Target, the RecO N-terminal domain-containing DNA replication/recombination mediator from Actinomycetota: MPPYSARALVLRKTKLGETDLILTLLAEDGRQLRAVARGARKPGSRFGARLEPGAVGDLLLHTGRTLDHVT

Starting antibody Fv, its heavy (HC) and light (LC) chains each numbered sequentially: VH: QVQLQQSGAELVRPGTSVKMSCKAAGYIFHKERMGWIKQRPGHGLEWIGDIILTSGKTNYNEKFKVKATLTADTSSVTAYMQLSSLTSEDSAIYYCTRSAPPETGYWGQGTLVTVSA VL: DIVMTQSPSSLAMSVGQKVTLSCKSSQSLLESYTKLDYLAWYQQKPGQSPKMLVYFASNRKSGVPDRFIGSGSGTDFTLTISSVQAEDLADYFCQQDVTTPLTFGAGTKLELK

Predicted structure:
């Protein structure tokens, strides 16, 4: 389960529970990725505005069975 | 809107094979999995396996590894399942499923297979 | 394989009563990195395909009425119907998606008096 890096555009965010997001991402290589970002909706989130739709950035991800995970 | 369209019912004889299809509408993402589920009265729901549409990579329940063959056509967004050496135990409704969060939990309408001498 | 055990196997209730359905797994369904429980609840009405009610143990699928409440974590999960309606006559299944083979409970049949 090694992590991987991807430079990606945030296409969409979907609320999960009280504090989390599921992200739909477009990677530089054209793959559409799905990932959970835990705590992304908490006040003072370490992600800040980097996960807003339209944002582009480098993400560190862990591969999951159906959903990847943003570190 | 995500819809899964399965091929029609099959009436077949023992010892033959059948191939059914499941076509997805809408957008697919990297590592989209199409699963297959068997349902018989009194036997509950059994997971047969799944296939990643973009790569063709399969994962089978050991119970079905000889019985079922999963394939996919990425360009038409269609998954296929072939069942071989049919017996009366294979008479069931077979569902395809799509479980990509947040659009998880979509099931096709089912394909009824009846194996009759 | 992860065994999913549901109880009761059947239940008869009157409209308006609170219903609690149990699902227990032989292993934790908590995925270690995300800390999400990969447990789903399905409803199946006669002659229909299963419909998902809840995913990740407690997240109601869009369009599912508020009366359906998923809770629990680890190995013990509950689906509560806060006020049963006539249209809730169905079989209810839990399913784990943390590891393959994916497995389902045997179901609870909900009947209305």
């Amino acid at each position: 389960m090694p992590p991987y890096s991807a430079r990606a555009l945030v296409l969409r965010k979907t609320k999960l529970g009280e504090t989390d997001l599921i992200l739909t991402l477009l990677a530089e290589d054209g793959r559409q990725l799905r990932a959970v970002a835990r705590g992304a909706r908490k006040p003072g989130s370490r992600f800040g505005a980097r996960l807003e739709p339209g944002a582009v950035g480098d993400l560190l991800l862990h591969t999951g069975r159906t959903l990847d995970h943003v570190t | 809107q995500v819809q899964l369209q399965q091929s029609g019912a099959e009436l077949v004889r023992p010892g033959t094979s059948v191939k059914m299809s499941c076509k997805a509408a809408g957008y697919i993402f990297h590592k989209e999995r199409m699963g297959w589920i068997k349902q018989r009265p009194g036997h509950g729901l059994e997971w047969i396996g799944d296939i990643i549409l973009t790569s063709g990579k399969t994962n089978y329940n050991e119970k079905f590894k000889v019985k079922a063959t999963l394939t996919a056509d990425t360009s038409s967004v269609t998954a296929y399942m072939q069942l071989s050496s049919l017996t009366s135990e294979d008479s069931a409704i077979y569902y395809c499923t799509r479980s990509a969060p947040p659009e998880t939990g979509y099931w096709g309408q089912g394909t009824l297979v009846t194996v009759s001498a | 394989d992860i065994v999913m055990t549901q109880s009761p196997s059947s239940l008869a209730m009157s409209v308006g009563q609170k219903v609690t359905l149990s699902c227990k797994s032989s292993q934790s369904l908590l995925e270690s990195y995300t800390k999400l429980d990969y447990l789903a609840w399905y409803q199946q009405k006669p002659g229909q395909s299963p419909k998902m009610l809840v995913y990740f143990a407690s997240n109601r699928k869009s369009g599912v009425p508020d009366r359906f409440i998923g809770s629990g974590s680890g190995t013990d999960f509950t689906l509560t119907i806060s006020s049963v309606q006539a249209e809730d006559l169905a079989d209810y299944f839990c399913q784990q998606d943390v590891t393959t083979p994916l497995t389902f409970g045997a179901g609870t049949k909900l009947e209305l008096k």

Every structure and outcome here is a computed view of the interface, not a laboratory measurement.

## Round 1: HC 50, LC 36

If we swap HC Asp50 to Gln and LC Leu36 to Lys, do we lose affinity?

Result: Yes, predicted affinity falls. In CDR-H2, neutral Gln gives up the salt bridge to target Arg65. In CDR-L1, Lys keeps target Leu16 and trades packing against Arg38 for a bridge to Asp20, apparently too little compensation. The starting design remains the current lead.

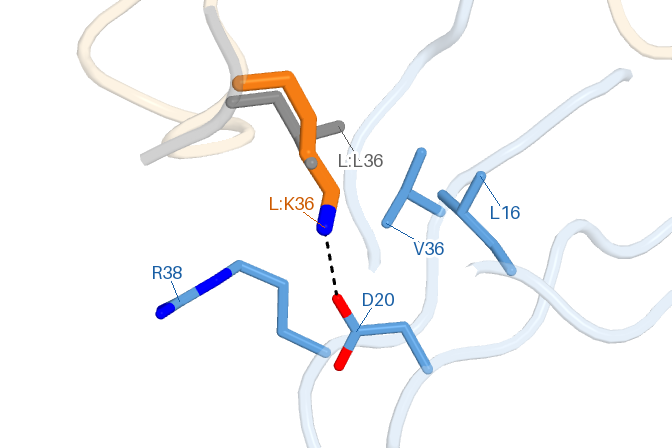
LC Leu36 to Lys, with the old side chain gray, the new one orange, and target Leu16, Asp20 and Arg38 blue. Dashes in these pictures mark polar contacts in a single prediction; some don't hold up in repeat predictions, and the text doesn't count them.

## Round 2: LC 97

Would LC Asp97 to Glu make the binder better?

Result: Probably not; predicted binding looks unchanged. The longer CDR-L3 acid keeps the salt bridge to target Arg65 and adds packing, suggesting that charge matters more than reach. The swap is dropped.

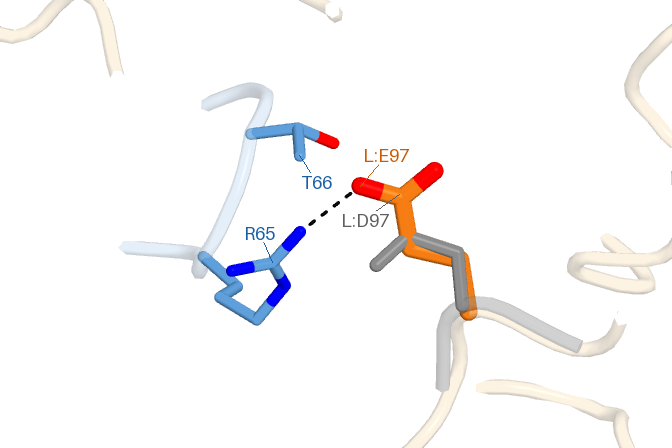
LC Asp97 to Glu beside target Arg65 and Thr66.

## Round 3: HC 28

How would HC Ile28 to His change the interaction with the target?

Result: It likely wouldn't change it, by prediction. This CDR-H1 Ile has no lasting contact, and His only grazes target Gln32. The current lead stays.

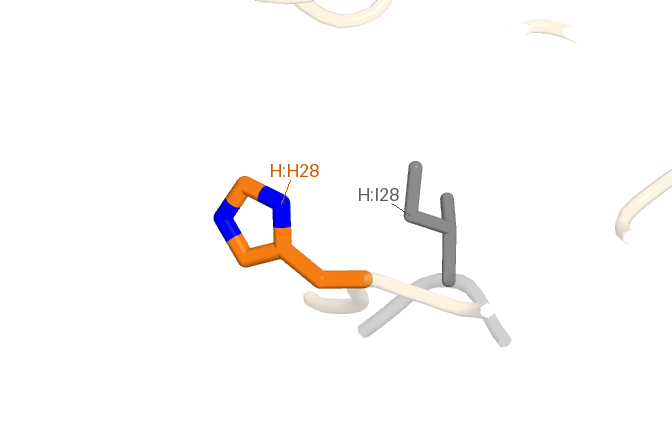
HC Ile28 to His, with no target residue near enough to draw.

## Round 4: LC 33

If we swap LC Tyr33 to Ile, do we lose affinity?

Result: No, we are predicted to gain it. In CDR-L1, Tyr rests only against target His62, whereas Ile also meets Thr63 and Gly64 and makes a backbone hydrogen bond to His69. The compact, branched side chain may let the loop settle closer. Although HC Asp50 loses its bridge to target Arg65, this becomes the current lead.

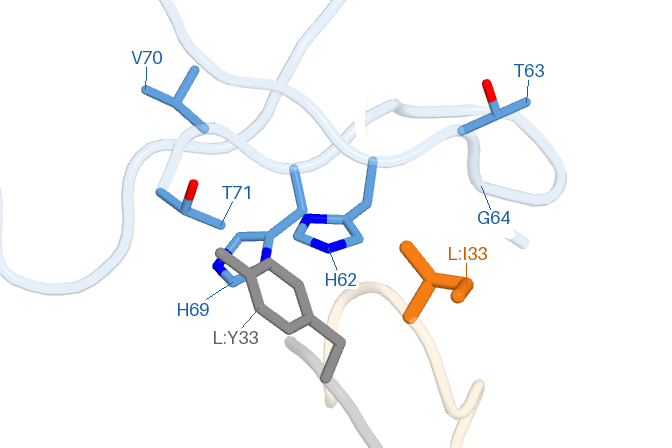
LC Tyr33 to Ile among target His62, Thr63, Gly64 and His69.

## Round 5: HC 101 and 103

Would HC Pro101 to Leu and HC Glu103 to Asp make the binder better?

Result: Probably not; modelled binding is about the same. In CDR-H3, Leu still lies against target Thr66 and Leu67 but loses a backbone hydrogen bond to Arg34. Asp preserves the bridges to target Arg12 and Arg34. The current lead is unchanged.

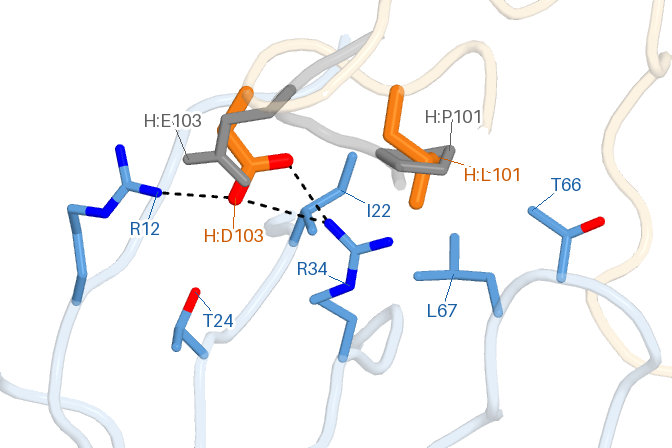
HC Pro101 to Leu and Glu103 to Asp near target Arg12, Arg34, Thr66 and Leu67.

## Round 6: LC 33, 36 and 99

How would LC Ile33 to Leu, Leu36 to Lys and Thr99 to Ile change the interaction?

Result: They are predicted to weaken it greatly. LC Leu33 loses target Thr63 and Gly64, perhaps because it branches differently. LC Lys36 bridges to target Asp20, while LC Ile99 gives up a faint contact with Arg65. No single swap can be blamed, and none is kept.

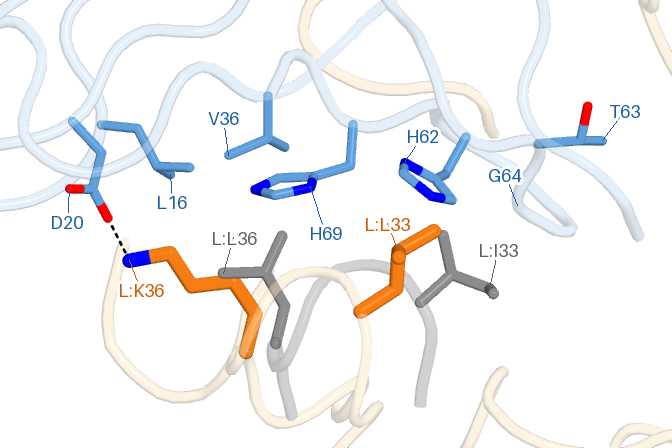
LC Ile33 to Leu and Leu36 to Lys near target Asp20, His62, Thr63 and Gly64.

## Round 7: HC 101, LC 55

If we swap HC Pro101 to Asn and LC Tyr55 to Arg, do we lose affinity?

Result: Yes, predicted affinity falls sharply. Asn hydrogen-bonds to target Arg34 but abandons Thr66 and Leu67. The framework Arg loses Tyr's light touch on target Leu16 and Ile22. Polar replacements probably suit this largely hydrophobic patch poorly, and both are discarded.

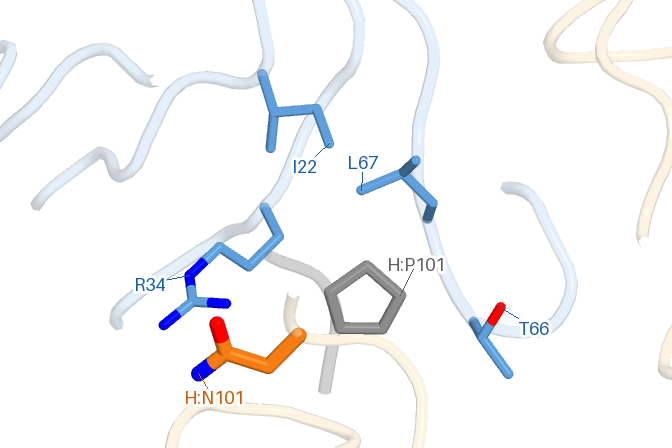
HC Pro101 to Asn near target Arg34, Thr66 and Leu67.

## Round 8: LC 34

Would LC Thr34 to Ile make the binder better?

Result: Probably not; predicted binding looks worse. Ile retains target Val36 and Arg38 but loses Leu67, and neighbouring LC Ile33 comes off Thr63 and Gly64. The extra bulk may displace CDR-L1, so Thr stays.

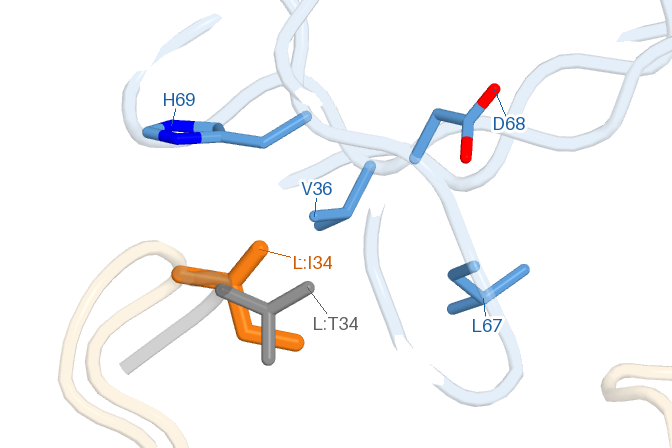
LC Thr34 to Ile beside target Val36 and Leu67.

## Round 9: HC 27, LC 34

How would HC Tyr27 to Trp and LC Thr34 to Arg change the interaction?

Result: They would greatly weaken the modelled interaction. Trp adds target Leu11, and Arg hydrogen-bonds to the backbone of target His62, Thr63 and Leu67. Yet LC Ile33 again loses target Thr63 and Gly64, suggesting that new bonds cannot repay a disturbed loop fit. Neither swap survives.

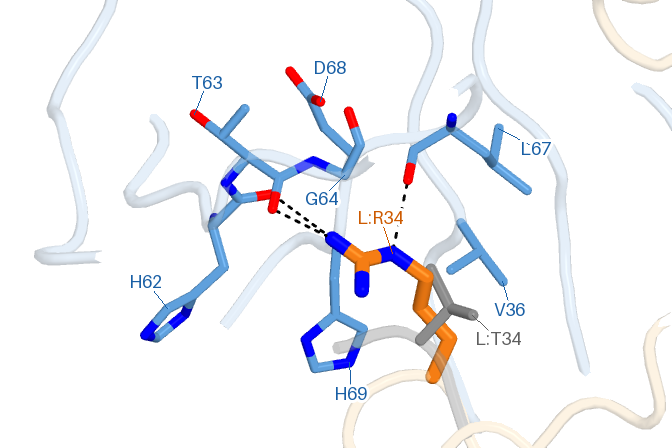
LC Thr34 to Arg among target Val36, His62, Thr63 and Leu67.

## Round 10: HC 50, LC 38

If we swap HC Asp50 to Glu and LC Tyr38 to Thr, do we lose affinity?

Result: No, predicted affinity rises. Glu restores the bridge to target Arg65, while Thr in CDR-L1 gives up Tyr's contacts with Arg65 and Thr66. Longer reach, more room around the arginine, or both may be responsible. The pair joins the current lead.

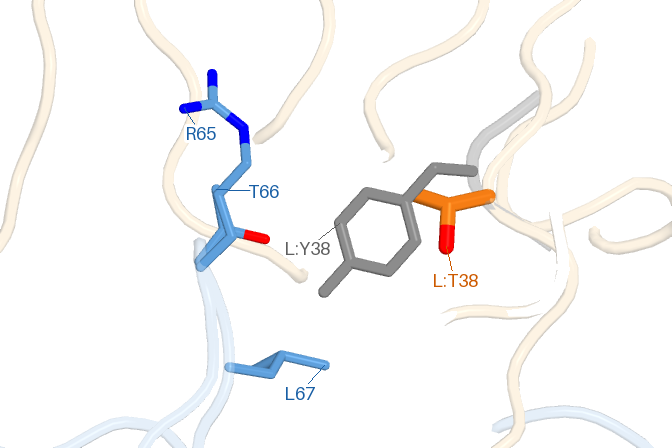
LC Tyr38 to Thr near target Arg65, Thr66 and Leu67.

## Round 11: HC 101 and 103, LC 56

Would HC Pro101 to Leu, HC Glu103 to Asp and LC Phe56 to Tyr make the binder better?

Result: Probably, yes; predicted binding improves. The HC pair keeps its packing and salt bridges, and Tyr in CDR-L2 covers target Leu16 and Leu67 as Phe does. The contacts do not explain the gain. The pair's neutral showing in round 5 points toward Tyr, but the background differs. All three are carried forward.

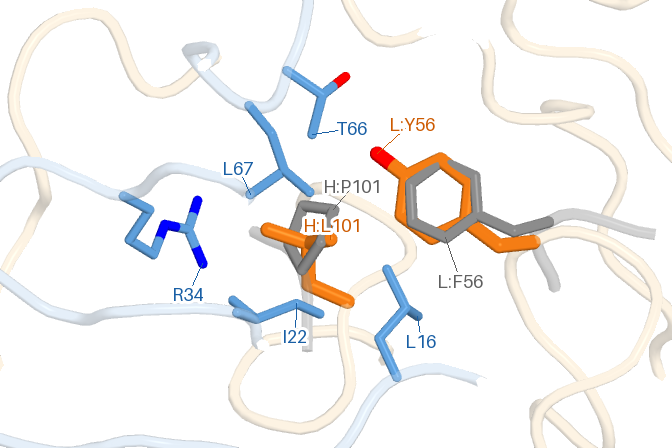
HC Pro101 to Leu and LC Phe56 to Tyr near target Leu16, Thr66 and Leu67.

## Round 12: HC 33

How would HC Arg33 to Glu change the interaction?

Result: It is predicted to weaken it severely. Despite their like charges, this CDR-H1 Arg lies against target Arg65 and hydrogen-bonds to its backbone and to Thr66. Glu scarcely reaches Arg65, so length and hydrogen-bond donors seem to outweigh charge matching. Arg stays.

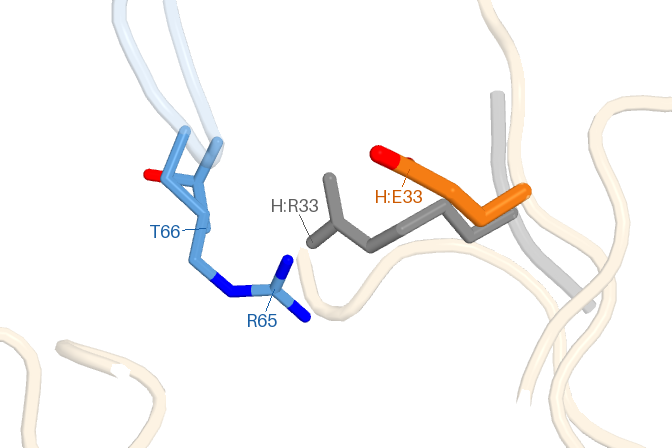
HC Arg33 to Glu beside target Arg65 and Thr66.

## Round 13: HC 101, LC 35

If we swap HC Leu101 to Val and LC Lys35 to Asn, do we lose affinity?

Result: Yes, computed affinity falls. Val regains the backbone bond to target Arg34 but loses Thr66, while Asn keeps the backbone bond to target Arg38. Reduced packing is a plausible cause, though untested alone. Both swaps are dropped.

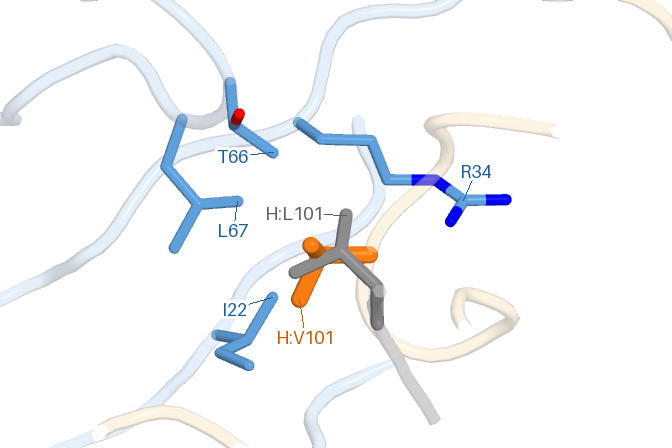
HC Leu101 to Val near target Arg34, Thr66 and Leu67.

## Round 14: HC 33 and 103, LC 56

Would HC Arg33 to Asp, HC Asp103 to Glu and LC Tyr56 to Phe make the binder better?

Result: Probably not; predicted binding looks far worse. HC Asp33 loses target Arg65 and Thr66, HC Glu103 bridges only to Arg34, and LC Phe56 packs like Tyr. Round 12 makes the missing Arg the likeliest culprit. The current lead holds.

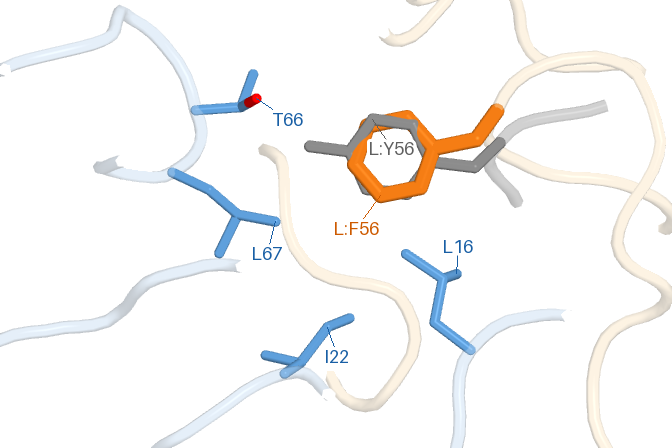
LC Tyr56 to Phe beside target Leu16 and Leu67.

## Round 15: HC 31

How would HC Lys31 to His change the interaction?

Result: It is expected to weaken it. The CDR-H1 Lys forms a salt bridge with target Asp68, whereas His only brushes Thr63. Shorter and mostly uncharged, His presumably cannot replace that pairing, so Lys stays.

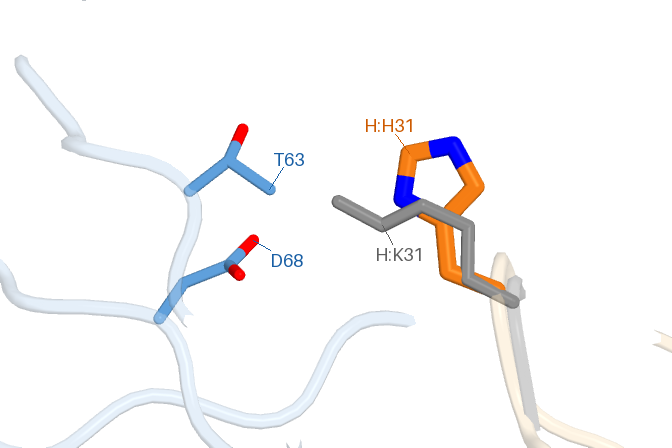
HC Lys31 to His near target Thr63 and Asp68.

## Round 16: HC 99, LC 56

If we swap HC Ser99 to Tyr and LC Tyr56 to Leu, do we lose affinity?

Result: Yes, predicted affinity drops steeply. The new CDR-H3 Tyr finds no stable partner, LC Leu56 loses target Leu67, and LC Tyr55 slips off Leu16. Covering both target leucines may take an aromatic ring, though bulk at HC 99 could also hurt. Neither swap is kept.

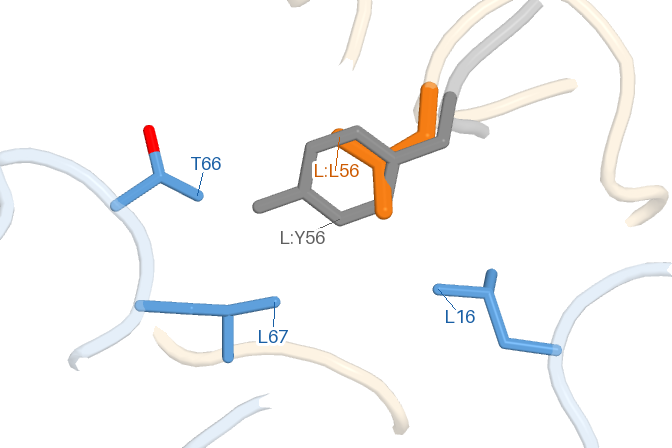
LC Tyr56 to Leu near target Leu16, Thr66 and Leu67.

## Round 17: LC 33 and 35

Would LC Ile33 to Leu and LC Lys35 to Gln make the binder better?

Result: Probably not; modelled binding looks worse. Gln preserves the backbone bond to target Arg38, but Leu again loses Thr63 and Gly64. This suggests that Ile's shape matters beyond its hydrophobicity. The current lead stands.

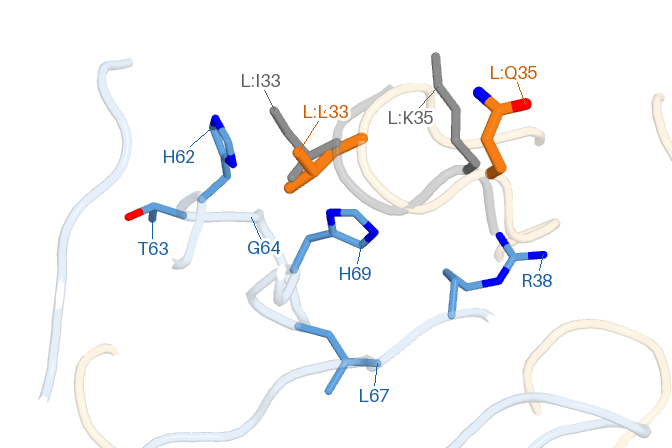
LC Ile33 to Leu and Lys35 to Gln near target Arg38, His62, Thr63 and Gly64.

## Round 18: HC 27, LC 102

How would HC Tyr27 to Glu and LC Leu102 to Ser change the interaction?

Result: They are predicted to strengthen it. In CDR-H1, Glu trades packing against target Gln32 for a salt bridge to Arg12, and HC Phe29 gains Thr24. Ser in CDR-L3 sheds only a marginal contact with target Arg65. The bridge plausibly helps, though neither swap is tested alone. Both join the current lead.

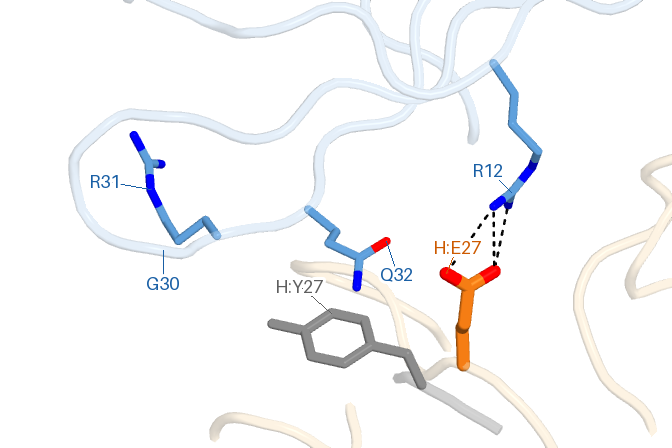
HC Tyr27 to Glu near target Arg12, Arg31 and Gln32.

## What this target wants

The best design comes from round 18 and is predicted to bind far better than the start. It carries HC Glu27, Glu50, Leu101 and Asp103, with LC Ile33, Thr38, Tyr56 and Ser102.

Final sequence: VH: QVQLQQSGAELVRPGTSVKMSCKAAGEIFHKERMGWIKQRPGHGLEWIGEIILTSGKTNYNEKFKVKATLTADTSSVTAYMQLSSLTSEDSAIYYCTRSALPDTGYWGQGTLVTVSA VL: DIVMTQSPSSLAMSVGQKVTLSCKSSQSLLESITKLDTLAWYQQKPGQSPKMLVYYASNRKSGVPDRFIGSGSGTDFTLTISSVQAEDLADYFCQQDVTTPSTFGAGTKLELK

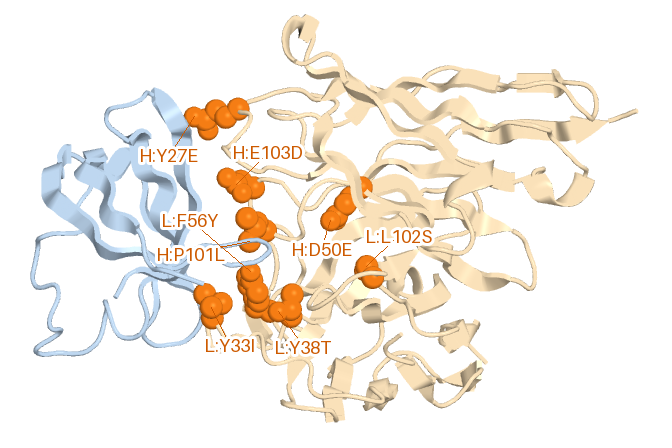
The final complex, target pale blue and binder pale orange, with side chains changed from the start as orange spheres.

The predictions favor acids facing the target's arginines: HC 27 for Arg12, HC 103 for Arg12 and Arg34, and HC 50 and LC 97 for Arg65. They also favor two long basic residues, HC Lys31 for target Asp68 and HC Arg33 for hydrogen bonds to the Arg65 loop.

For packing, they favor Ile at LC 33 against target His62 through Gly64, a small Thr beside it at LC 34, an aromatic LC 56 over Leu16 and Leu67, and Leu or Pro at HC 101 against Thr66 and Leu67.

They disfavor acids at HC 33, His at HC 31 and bulk at LC 34. With less certainty, since these appear only in combinations, they also count against Leu at LC 33 or 56, Lys at LC 36, and Asn or Val at HC 101.